The starting design was a 90-residue helical minibinder set against the ribosomal silencing factor RsfS from Cystobacterineae.

Target sequence: MGPAENPAAKALAHRIGNLLVDKKAQDVVILDVRGMTSYADYFVIASAETDRQVSAMAENVQVQLKTGDEPMRPIGTEGFETGQWVLLDYGEVVAHLFLTDLRAHYDLEGLWADASREKLA

Starting binder: MSKRELVREILKLLRKLISDGEFPKNFPSSVDPHLLKDLLAAAYRGDFEAIQEILERNREYLEERIGPENSETYREVISRLQELVEEAVR

None of these binders was made or tested, so every structure and outcome here is a computed prediction.

The binder sat mainly on its first and third helices. From helix 1, R4, V7 and L11 gathered around the target's Y39, while R4 and R15 formed salt bridges with target D89 and E78, respectively. Binder I18, together with L36, L40 and A41 of helix 3, covered a hydrophobic patch that included target W85, Y106, L108 and L111. Also on helix 3, K37 paired with target D107, and Y44 nestled among the target's Y39, F43 and W112 while hydrogen bonding to its H96.

The first candidate, K37->Q, scored level with the starting design. Glutamine gave up the salt bridge to target D107 and the contact with L108, but still touched L111 and found a hydrogen bond to the backbone of target Y106. The charge pair therefore seemed dispensable. The start remained the incumbent, the best design so far.

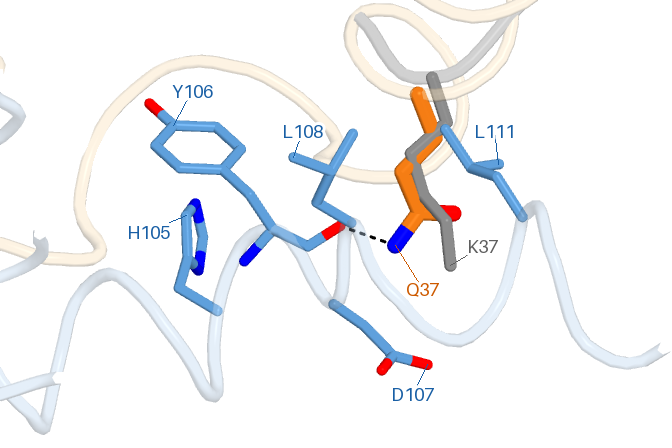
K37->Q, with the old side chain in gray, the new one in orange, and target residues including Y106, D107 and L111 in blue. Each close-up shows one of several predicted models, with close polar atoms joined by dashes; a bond that most other predictions lack is treated as absent in the text.

K37->Y, at the same position, ranked worse. Tyrosine left target D107 and L108 to lie against G110 and L111, hydrogen bonding to their backbones. Since glutamine had shed the salt bridge without penalty, the bulky ring or its new placement was the likelier problem.

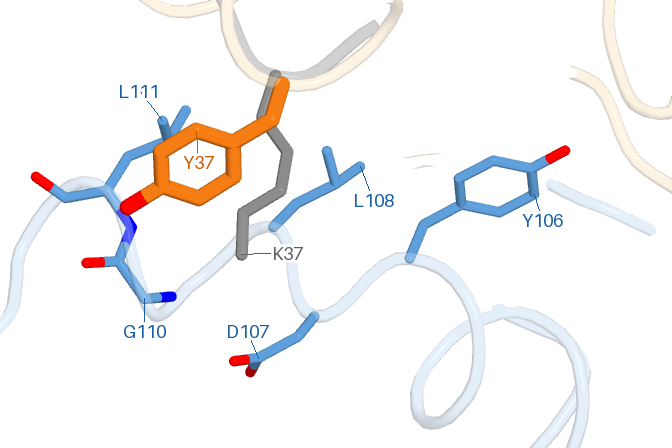
K37->Y beside target D107, L108, G110 and L111.

One turn along helix 3, A41->V scored below the incumbent. Both side chains touched target L111, and binder Y44 even gained packing against target H96. The contacts offered no clear cause, though a branched side chain may have been too much for the space.

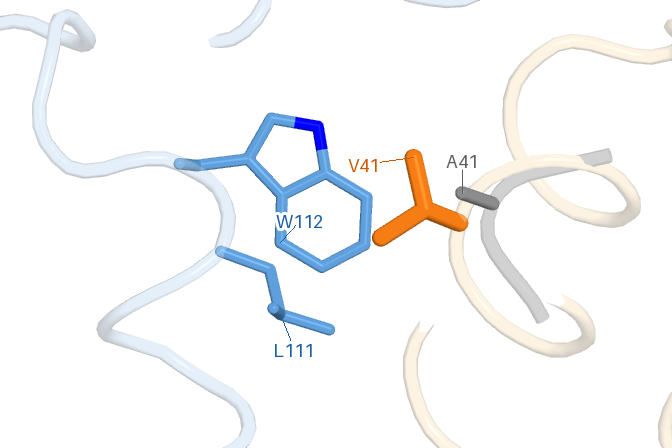
A41->V near target L111 and W112.

The triple mutation R15->S/F23->A/V31->I left the ranking about where it was. Serine kept contact with target W85 but lost the E78 salt bridge, and alanine gave up the loop phenylalanine's contacts with target Q84, L99, D101 and L102. Isoleucine retained a backbone hydrogen bond to target Y106 and added packing there. Either gains offset losses or these contacts mattered little.

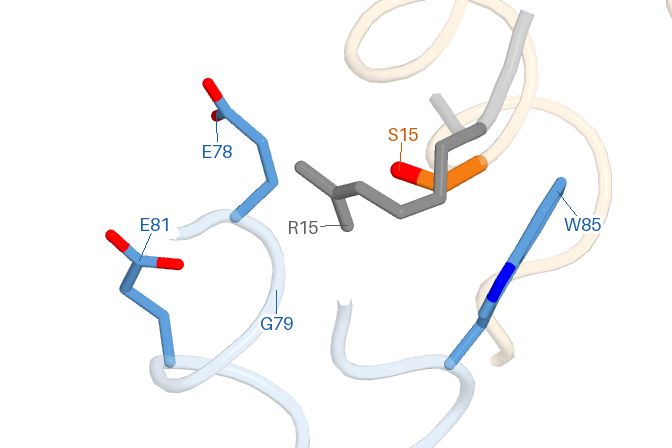
R15->S with target E78, G79, E81 and W85.

L11->E/F23->M/Y44->S ranked far worse, and the binder could no longer be placed reliably on the target. Putting a charge where leucine had met target Y39, while removing the neighboring ring of binder Y44, plausibly undid that hydrophobic cluster. No single mutation could be blamed, however.

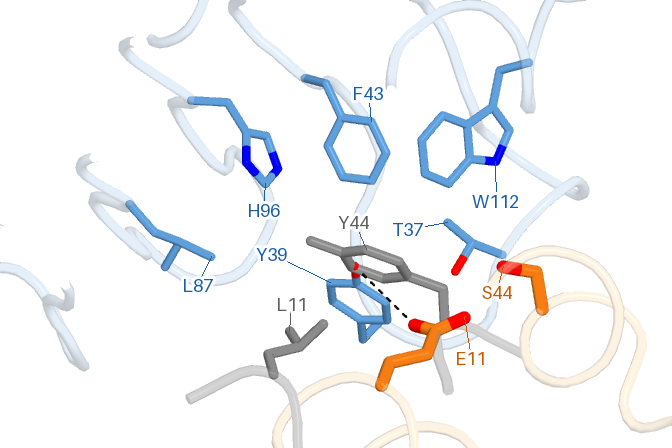
Y44->S and L11->E among target Y39, F43, H96 and W112.

On its own, Y44->N scored below the incumbent. Asparagine still reached target W112 but lost the packing on Y39 and F43 and the hydrogen bonds to T37 and H96. Farther off, the salt bridge from binder R4 to target D89 also disappeared. A short polar side chain apparently could not fill this aromatic pocket.

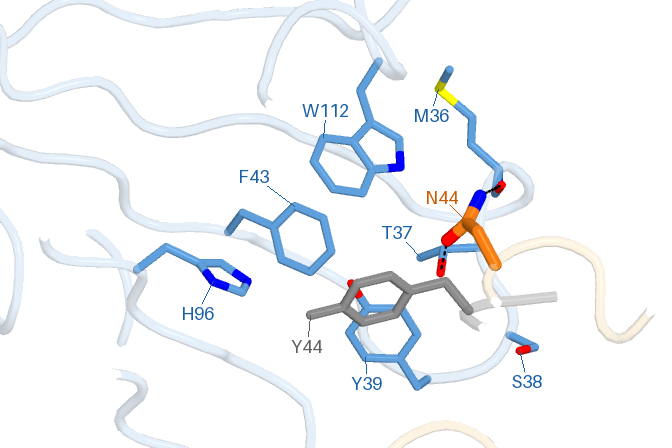
Y44->N with target T37, Y39, F43, H96 and W112.

A41->G ranked better and became the incumbent. Alanine had rested against target L111, whereas glycine only grazed it. Glycine usually costs a helix some stability, but the order here ran from glycine through alanine down to valine, suggesting that less bulk let helix 3 sit more comfortably against the target.

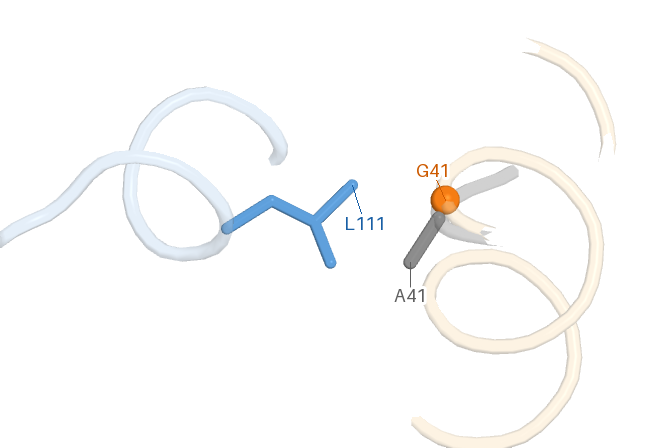
A41->G opposite target L111.

On helix 1, K12->F scored below this new incumbent. Like the lysine, the ring touched only target E78, an acidic residue offering little hydrophobic shelter. Binder R15 gained a salt bridge to that glutamate, but binder F23 and K37 lost contact with target L99 and L108, respectively.

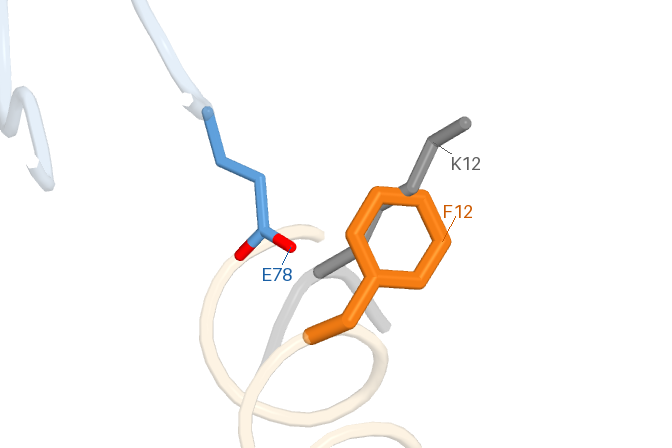
K12->F next to target E78.

With I18->V/K37->R/R57->E, the design ranked better, and all three mutations were carried forward. Valine kept isoleucine's contacts with target W85, L102 and Y106. Arginine stayed against target L108 and L111 but traded the interactions with D107 for a hydrogen bond to the Y106 backbone. Binder position 57, on helix 4, had no lasting contact before or after. Which mutation helped remained unresolved.

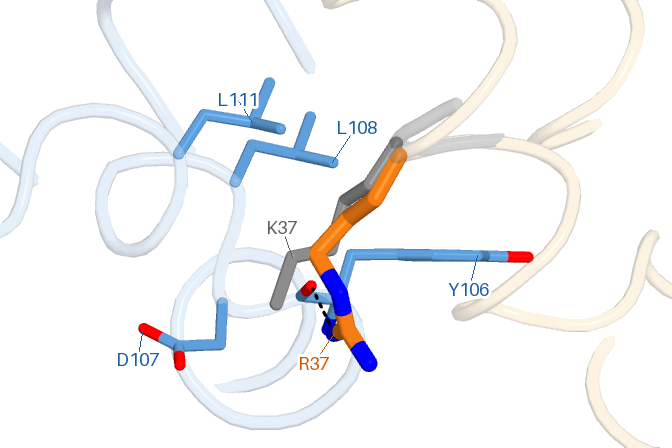
K37->R alongside target Y106, D107, L108 and L111.

K3->R/K16->R/L40->M ranked worse. Binder positions 3 and 16 made no stable contact with either side chain, while methionine touched target W85 and L108 where leucine had touched L108 and L111. The binder shifted, gaining salt bridges to target E78 and D107 but losing the contact between its V18 and target L102. The longer methionine may have nudged it, though that mutation was never tried alone.

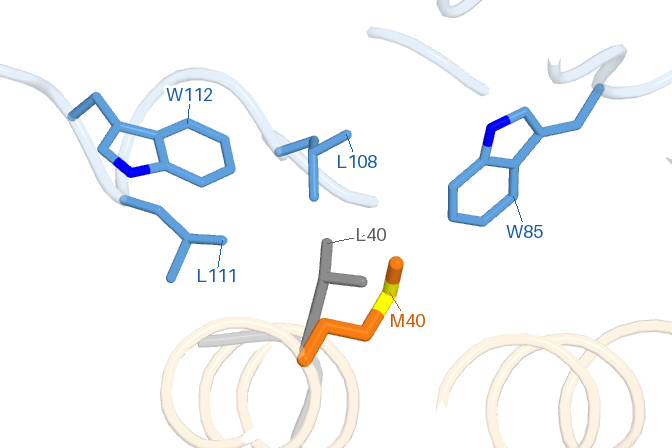
L40->M amid target W85, L108, L111 and W112.

V7->I scored neither clearly above nor below the incumbent and was not kept. Both side chains leaned on target Y39. The backbone hydrogen bonding of binder Y44 moved from target T37 to S38, and binder R4 lost its bond to the target's Y39 backbone. The extra carbon seemed to be absorbed by local adjustments.

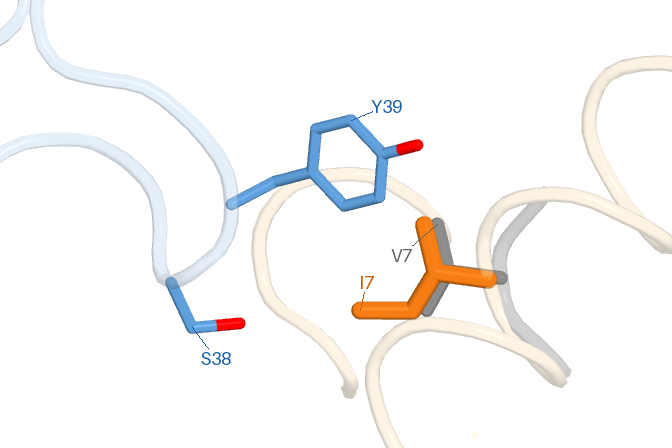
V7->I by target S38 and Y39.

The combination V7->A/K12->M/R37->Y scored far below the incumbent. It shortened a side chain facing target Y39, removed the lysine then paired with target E78, and installed a tyrosine that had already fared poorly at binder position 37. Any of these might have contributed, but no trustworthy arrangement of the complex emerged to show how.

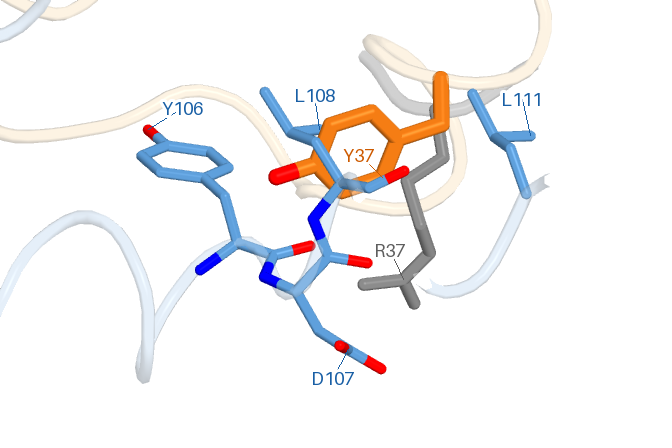
R37->Y, with the variant overlaid on the earlier design's pose, near target Y106, D107, L108 and L111.

In helix 2, S30->Q made no real difference to the ranking. Serine and glutamine both merely brushed target Y106, so the added length found nothing new to hold.

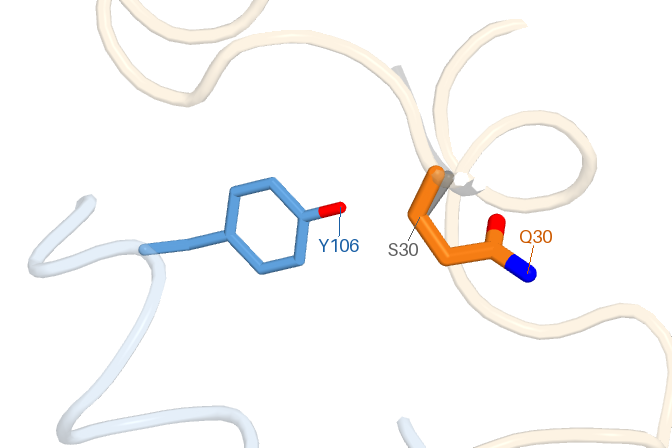
S30->Q and target Y106.

The loop mutation E69->Q ranked about even with the incumbent, which again stayed. Neither residue engaged the target consistently, which probably explained why removing the charge mattered so little.

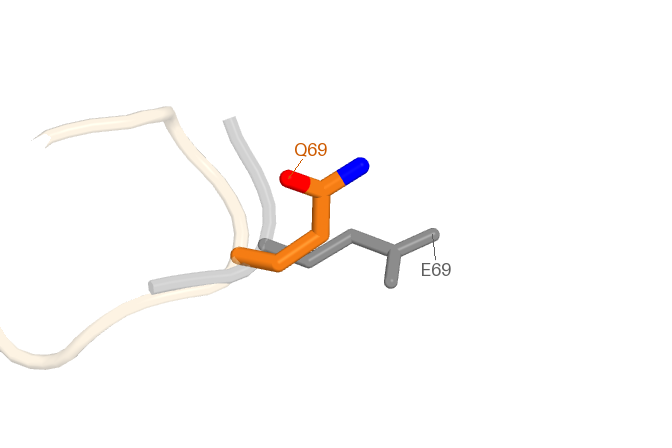
E69->Q, with no target residue near enough to draw.

K12->F came up again, and this time it scored above the incumbent and replaced it. The lysine's salt bridge to target E78 was lost, but the ring now spread across G76, T77, E78 and L87 on the target's strands. Binder R8 gained contacts with target Y39 and I75, and binder R4 added a hydrogen bond to that tyrosine. Earlier, the same ring had reached only the glutamate. The intervening I18->V/K37->R/R57->E mutations may have altered the fit enough for it to bury its surface.

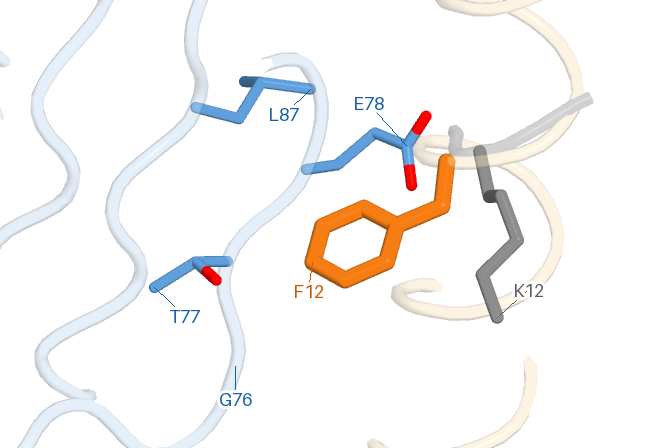
K12->F with target G76, T77, E78 and L87.

Y44->W ranked far worse. Tryptophan kept the backbone hydrogen bond to target T37, still met F43 and W112, and added L111, but it lost the Y39 packing and the hydrogen bond to H96. On helix 1, binder R8 and F12 let go of target I75 and G76. With both a smaller and a larger replacement ranking lower, the pocket appeared matched to tyrosine's size and hydroxyl group.

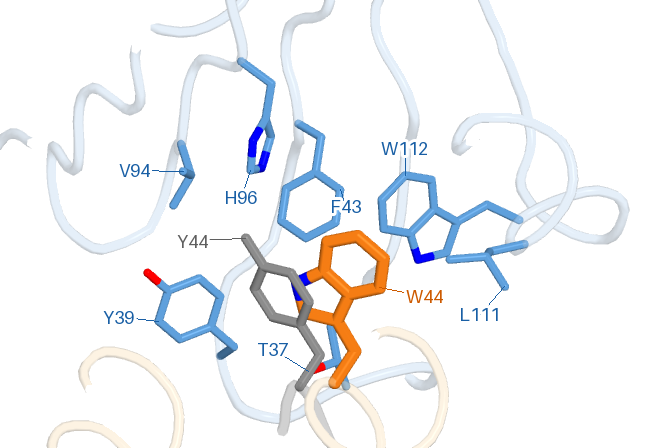
Y44->W surrounded by target Y39, F43, H96, L111 and W112.

The best design overall carried K12->F/I18->V/K37->R/A41->G/R57->E. It ranked far better than the start, and its interface was predicted with confidence.

Final binder: MSKRELVREILFLLRKLVSDGEFPKNFPSSVDPHLLRDLLGAAYRGDFEAIQEILEENREYLEERIGPENSETYREVISRLQELVEEAVR

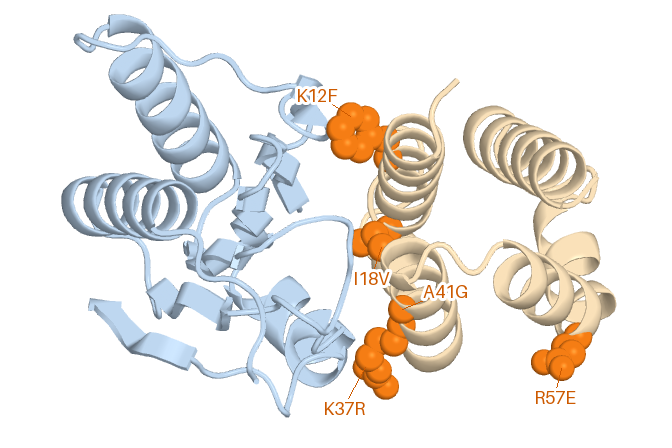
The whole final complex, with the target in pale blue, the binder in pale orange, and side chains that differ from the start as orange spheres.

For this target, the predictions favored a tyrosine at binder position 44, packed among target Y39, F43 and W112 and hydrogen bonded to H96. Helix 1 complemented it with aliphatic side chains at 7 and 11 against target Y39, an arginine at 4 paired with target D89, and basic residues at 15 and 16 paired with target E78. Medium-sized hydrophobic residues at binder positions 18, 36 and 40 covered the target's W85, Y106 and L108. Glycine did best at binder position 41, while 37 accepted the flexible, polar-tipped lysine, glutamine or arginine. Phenylalanine at 12 was favored only when it could lie across the target's strands.

The predictions argued against asparagine or tryptophan at binder position 44, added bulk at 41 and tyrosine at 37. Extra salt bridges were no guarantee of a better rank, and a mutation that lost in one design could be worth revisiting once the rest had changed.